Nanobody mutations against a ribosomal subunit interface protein

The surface that this nanobody covered was mostly one face of a helix near the N terminus of its target, the ribosomal subunit interface protein from the Parcubacteria group. That face began as a hydrophobic patch and became more polar and acidic further along. Every structure and binding effect described here was computed, and none was measured.

Target sequence: MTLNIRHHGMELTPVIRLYVEEKMTSLEKYFDSIRHMDVEVGLANHHHQKGNIFECKAVVQIGGDVLKVEKEAEDLYKTIDKVRDHLRVVLTDYKDKLQDRSSGKTALPENNPKN

Starting nanobody: QVQLVETGGGSVQAGDSLTLSCAASERISGLQTIGWYRQVPGKEREPVAALIVSDGETNYADSVEGRFTISRDNAKNTMYLRMSSLKPEDTAVYYCAAFRTDSLGRAYRYWGQGTQVTVSS

This is the structural model for those sequences.
Amino acid sequence: MTLNIRHHGMELTPVIRLYVEEKMTSLEKYFDSIRHMDVEVGLANHHHQKGNIFECKAVVQIGGDVLKVEKEAEDLYKTIDKVRDHLRVVLTDYKDKLQDRSSGKTALPENNPKN
Amino acid sequence: QVQLVETGGGSVQAGDSLTLSCAASERISGLQTIGWYRQVPGKEREPVAALIVSDGETNYADSVEGRFTISRDNAKNTMYLRMSSLKPEDTAVYYCAAFRTDSLGRAYRYWGQGTQVTVSS
């Protein structure tokens, strides 16, 4: 998969970058159909400066679909972990539903609008 | 495929220094991020040090800041973790890690097999 990492309201340090890279690319060993992932880490609070609430958002392109996960926590590394763990659940559900739809799959007719 | 091999682990006393080495099978200059993790049994791996290859920027976990130094030798294809003022809490299996992208932007992550560091009080 390709991976893009962004940040807001905080510094994207080498240790944070390495952690995001490790946690998100680890999903490829279970889900080889991931094409691209955008990950953004930062401070979650658009409305005040008080407290250390971190957010992490992942946007995953898999097959022809887009999956999104966003989590918050008081610790940045815990927030990244929450996203990775939830992505594993969402990707498992996606894969199971896709396999159910495609278990008797034939070529689609040419009347599909994506043509 | 990048292979990473750690060496230099062992048992030392609190206050001692130890240097870990990680030999890469390909040029380190072709990597984007290199670093060291550690793992205590029953816990997840935690990052302790990282280096951005393009500009040499380094950063450390708070628990090791001021005591550990990450470095590299591009001619030897080797990265290092110099650990000083070691504490019993630094006892762990230490892993080197690397991240790169290919010309299509695809991400690759590599790990070493780990080396044990034990610090006695």

Residues were numbered sequentially along each chain, without an antibody numbering scheme. At the outset, the binder's CDR2 lay over target T13, P14 and V15, where the helix began. CDR1 met target L18 and E21, CDR3 reached further along the helix and across to the N terminus, and framework residues lined the helix as well. Each mutant was compared with its parent, the best design up to that point.

1. N59L, in CDR2, ranked lower than the parent. The asparagine had hydrogen-bonded to target T13 while resting against T13, P14 and V15. Leucine is similar in size but has no polar group, so the missing hydrogen bond was a plausible cause, although the mutant could not be placed reliably on the target.

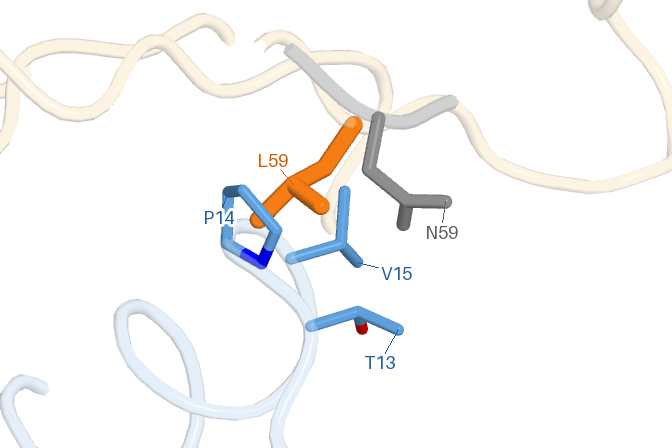
N59L overlaid on the parent's pose, with the old side chain in gray, the new one in orange, and target T13, P14 and V15 in blue. Only one of the repeated predictions is pictured each time, with dashes for its possible hydrogen bonds; some don't hold up in repeat predictions, and the text doesn't count them.

2. N59H also underperformed in silico. Histidine can form hydrogen bonds, so polarity alone apparently could not replace the asparagine beside target T13. Its bulkier ring may have fitted poorly at the start of the helix, but the modelled complex was too uncertain to show this.

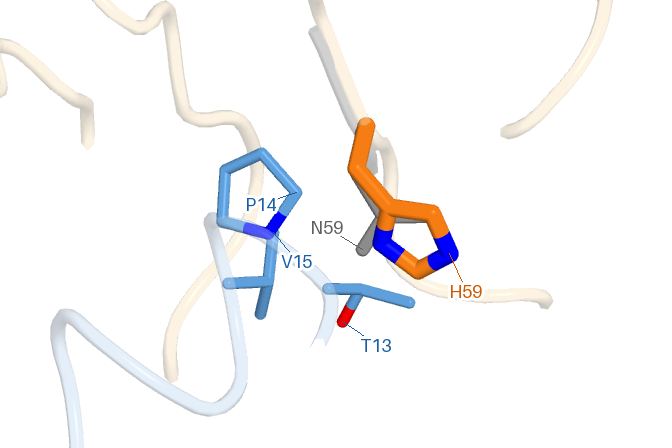
N59H beside target T13, P14 and V15.

3. N59T outperformed the parent in silico by a wide margin and was carried forward. Threonine kept the packing against target T13, P14 and V15, but exchanged the hydrogen bond to T13 for one to the backbone of V15. The first turn of a helix has backbone NH groups without helical partners, and a short side chain bearing a hydroxyl probably suited such a site.

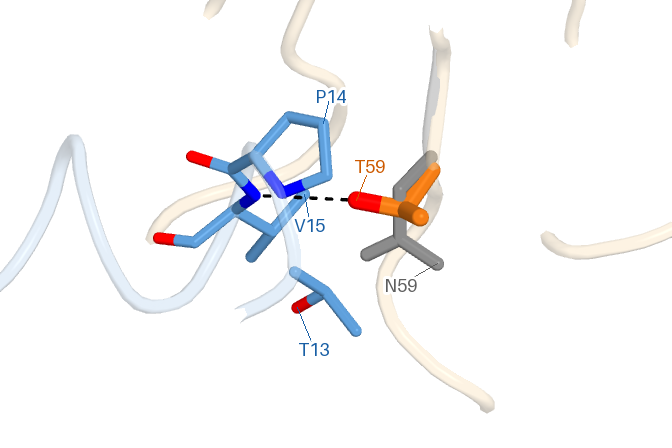
N59T with target T13, P14 and V15.

4. F99S, in CDR3, was predicted to be severely damaging to the new parent. The phenylalanine had lain against target L3 and E21, bridging the N-terminal strand and the helix. No dependable binding geometry emerged with serine, which was probably too small and polar to fill that space.

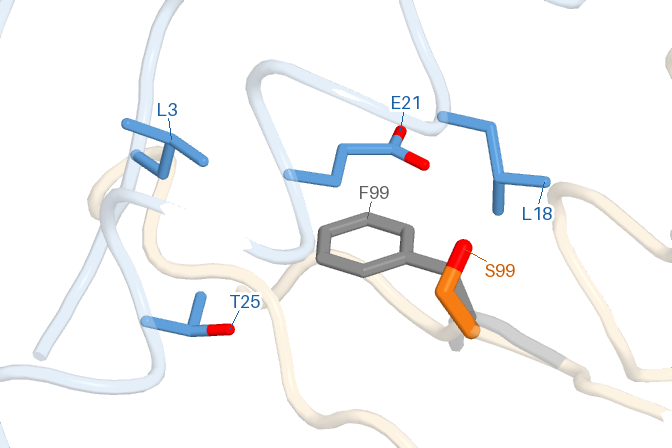
F99S overlaid on the parent's pose, near target L3, L18, E21 and T25.

5. T33D, in CDR1, ranked far lower. The threonine had both touched target L18 and hydrogen-bonded to E21. Aspartate would bring a negative charge next to that glutamate and offer little to the leucine. This remained a chemical inference, because the mutant's position on the target was unresolved.

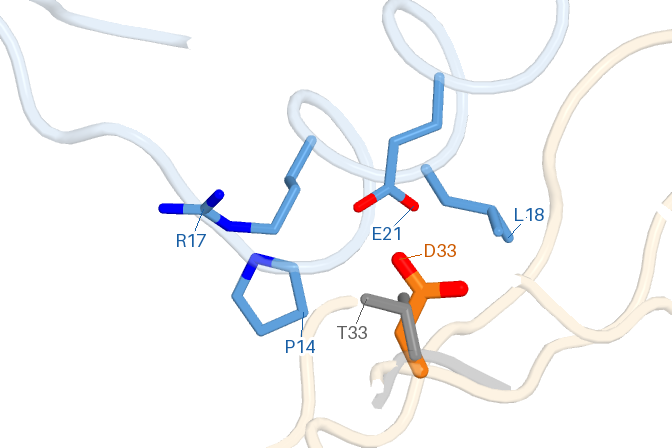
T33D superimposed on the parent's pose, with target P14, R17, L18 and E21.

6. T33S likewise underperformed badly in silico. Serine retained a hydroxyl that could in principle reach target E21, but lacked threonine's methyl group. With no trustworthy complex to inspect, a likely reading was that the methyl helped to cover target L18 or to hold the hydroxyl in place.

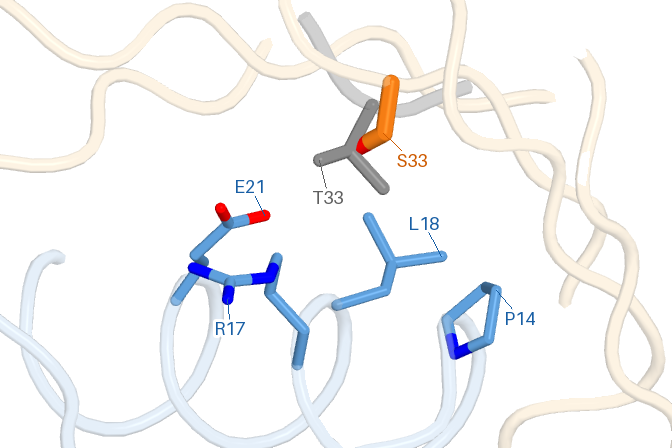
T33S in the parent's pose, beside target P14, R17, L18 and E21.

7. I52V, in CDR2, was predicted to be highly damaging. The isoleucine had rested on the ring of target P14, whereas the valine mutant had no well-defined placement. Valine is equally branched and still hydrophobic, but one carbon smaller, which suggested that reach toward the proline mattered.

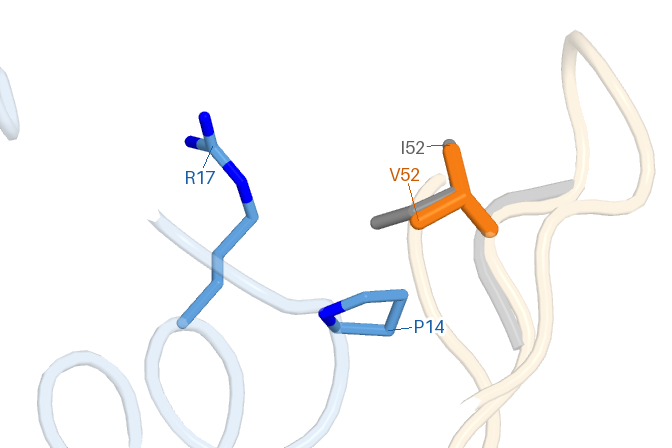
I52V overlaid on the parent's pose, near target P14 and R17.

8. With I52D, the design ranked far below the parent. A short, charged side chain replaced the nonpolar partner of target P14, and its contacts could not be established. Target R17 was nearby, but any attraction to it apparently failed to make up for the lost hydrophobic surface.

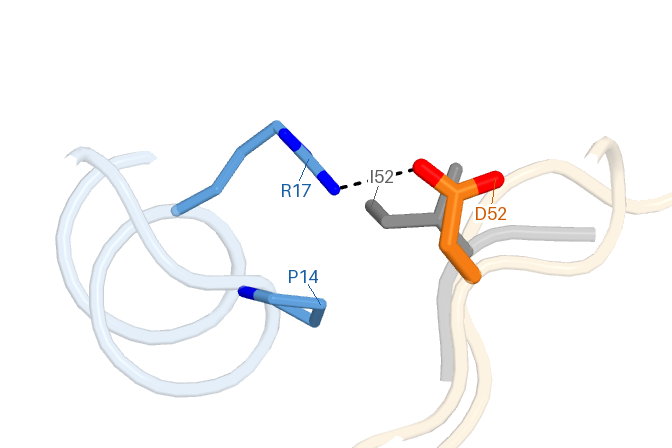
I52D with target P14 and R17.

9. E57F, also in CDR2, underperformed heavily in silico. The glutamate had leaned against target P14. Aromatic rings often pair well with proline, yet this mutant yielded no credible arrangement. The ring may have been too bulky or inflexible here, though the contacts did not settle the reason.

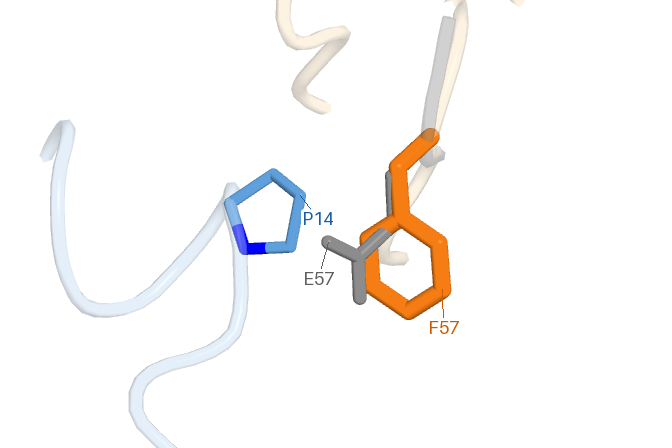
E57F superimposed on the parent's pose, beside target P14.

10. T59A ranked far lower than the parent. Alanine removed the hydroxyl that had bonded to the backbone of target V15, along with some of the surface that had met T13, P14 and V15. Either loss could have contributed, and the mutant's binding mode was too doubtful to separate them.

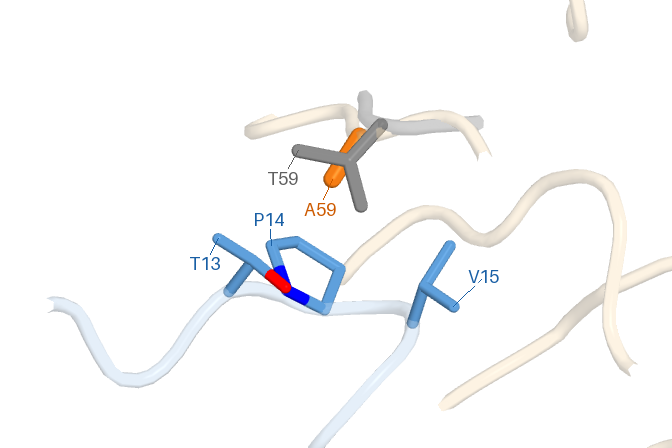
T59A near target T13, P14 and V15.

11. R109F, in CDR3, was predicted to be strongly advantageous, and it joined N59T in the parent. The arginine had touched target E22 and hydrogen-bonded to T25. Phenylalanine gave up that bond but spread across L18, E21, E22 and T25, while the binder's Y37 gained a hydrogen bond to E22. Although acidic, this stretch seemed to favor a ring that could cover the leucine and the carbon portions of its polar neighbors.

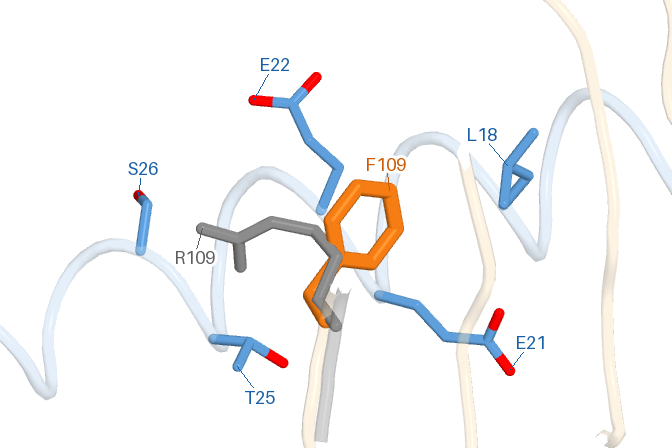
R109F among target L18, E21, E22, T25 and S26.

12. T59E was predicted to be tolerated, ranking about level with the new parent. Glutamate preserved the hydrogen bond to the backbone of target V15 and the packing on T13 and P14. It also bonded to T13 and lay against V15. That such different side chains fared alike pointed to their shared backbone bond as the useful feature. The parent kept threonine.

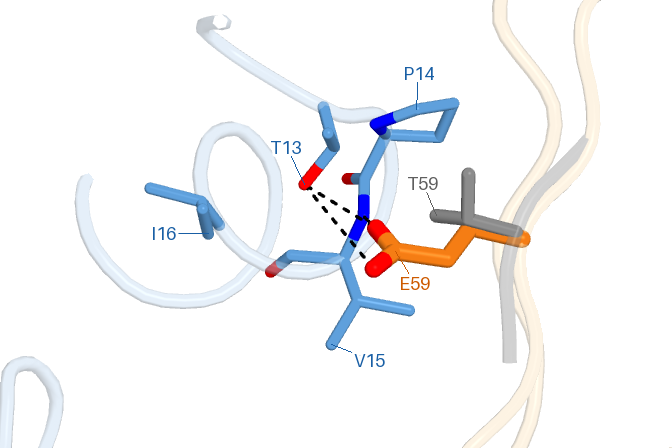
T59E beside target T13, P14, V15 and I16.

13. I34V, in CDR1, left the ranking essentially unchanged and was not retained. Both side chains only grazed target L18. The same substitution had been very costly at binder position 52, but here it probably removed little that the interface used.

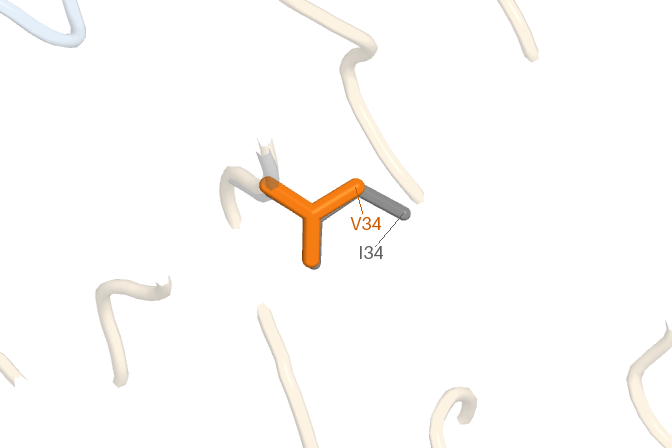
I34V, with no target residue close enough to be drawn.

14. F99N underperformed sharply in silico. Asparagine stayed against target E21 and hydrogen-bonded to it, but no longer reached L3. Elsewhere, binder T33 and Y37 lost their hydrogen bonds to target E21 and E22, respectively, and binder A50 lost contact with L18, although T59 gained packing on V15. The new polar contact appeared to come at the expense of the surrounding fit.

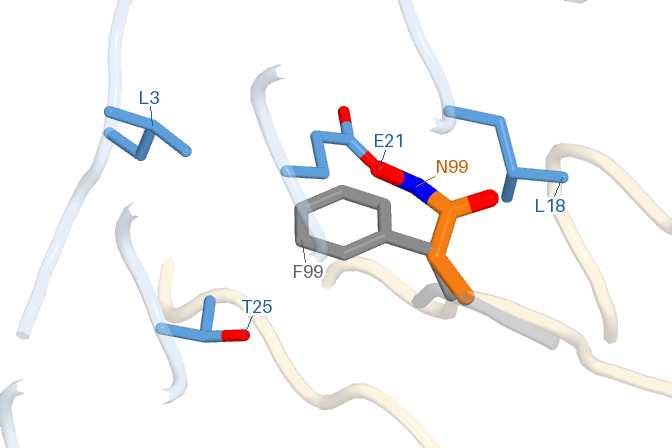
F99N with target L3, L18, E21 and T25.

15. Y108F, in CDR3, ranked about the same as the parent, which stayed as it was. With or without its hydroxyl, the ring merely brushed target T25, so that group seemed to contribute little to predicted binding.

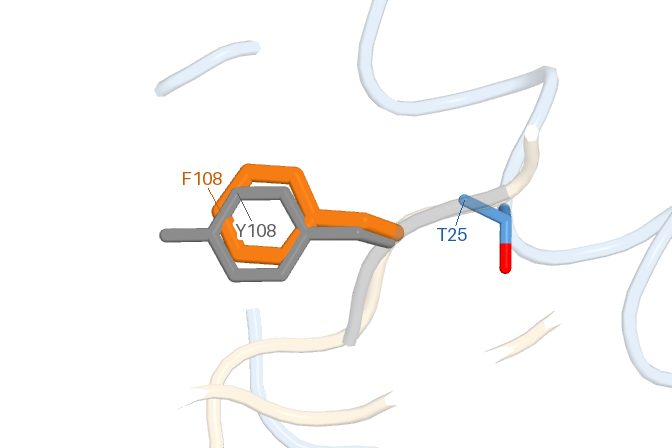
Y108F near target T25.

16. F99Q was predicted to be damaging. Glutamine maintained the contact with target E21 but lost L3, and the binder's F109 no longer rested on T25. Together with serine and asparagine, it suggested that position 99 needed a large nonpolar side chain to fill the space between strand and helix.

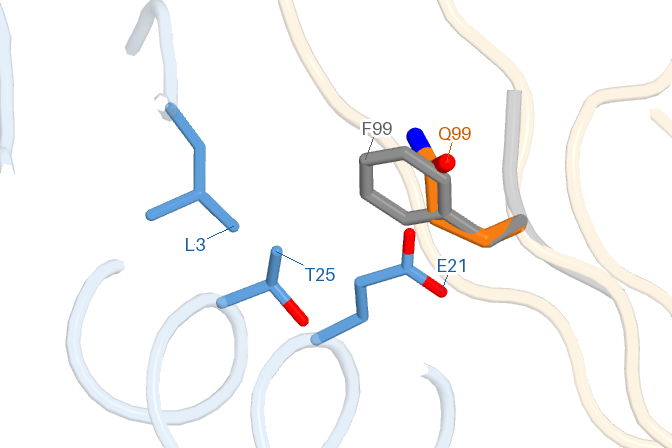
F99Q beside target L3, E21 and T25.

17. T59V ranked far below the parent. Valine has nearly the shape of threonine, with a methyl in place of the hydroxyl. It sat against target T13, P14 and V15 but could not make the backbone hydrogen bond, which strengthened the case that packing alone was insufficient. Binder F109 also lost contact with target T25, and binder E57 was no longer close to the like-charged target E11.

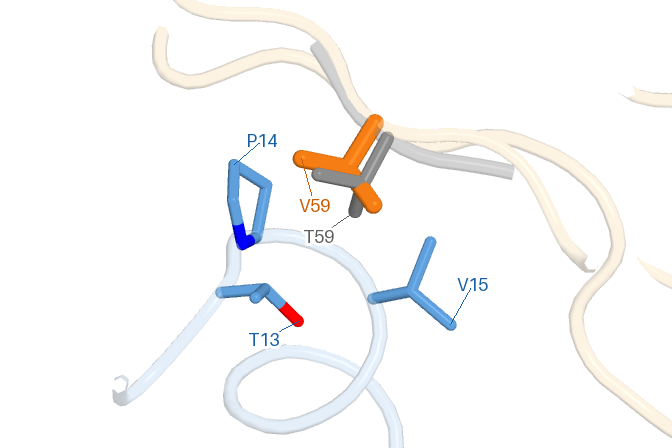
T59V with target T13, P14 and V15.

18. A107N, in CDR3, performed on a par with the parent in silico and was not adopted. Alanine had made a backbone-to-backbone hydrogen bond with target M1. Asparagine bonded to the M1 backbone through its side chain and engaged E28 through packing and hydrogen bonds, while binder G105 gained a backbone bond to M1. However, binder F99 lost its contact with target L3, so gains and losses may have cancelled.

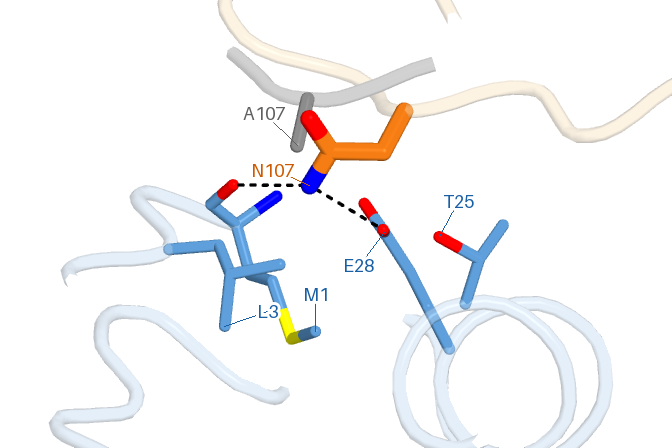
A107N among target M1, L3, T25 and E28.

19. Y108E was predicted to be tolerated, with no clear gain, and the parent kept tyrosine. Glutamate, like the ring before it, scarcely reached target T25, consistent with a position at the margin of the interface. The like-charge approach between binder E57 and target E11 disappeared without evident benefit.

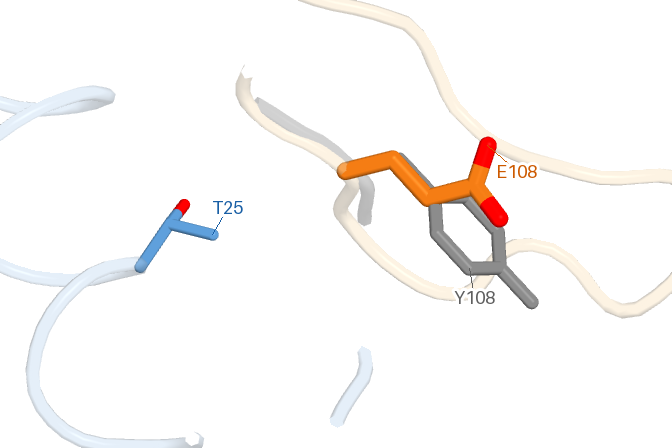
Y108E beside target T25.

The best design overall carried N59T and R109F. It ranked far higher than the starting nanobody, and its interface was predicted with confidence.

Final nanobody: QVQLVETGGGSVQAGDSLTLSCAASERISGLQTIGWYRQVPGKEREPVAALIVSDGETTYADSVEGRFTISRDNAKNTMYLRMSSLKPEDTAVYYCAAFRTDSLGRAYFYWGQGTQVTVSS

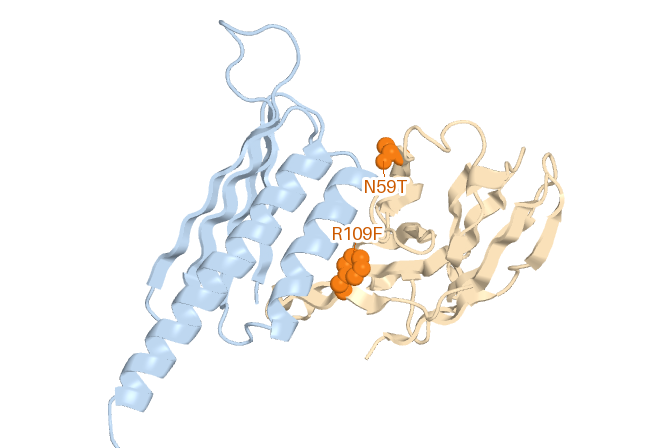
The whole final complex, with the target in pale blue, the binder in pale orange, and the side chains introduced by N59T and R109F as orange spheres.

Taken together, the predictions favored close nonpolar coverage of the target helix, with hydrogen bonds at particular sites. At the start of the helix, they preferred a side chain at binder position 59 that could bond to the backbone of target V15, as threonine and glutamate did, and isoleucine at position 52 against P14. Further along, they favored threonine at position 33, serving both target L18 and E21, and phenylalanines at positions 99 and 109, the former spanning L3 and E21 and the latter covering L18, E21, E22 and T25. The binder's Y37, P47, A50 and W111, and a salt bridge from its E44 to target K23, also lined the modelled interface, but these positions were never varied.

The predictions argued against shrinking or adding negative charge at binder positions 33 and 52, replacing F99 with a smaller polar residue, placing phenylalanine at 57, or giving up the backbone hydrogen bond from 59. Positions 34, 107 and 108 accepted the mutations tried without improving the design, and extra hydrogen bonds alone did not ensure better predicted binding.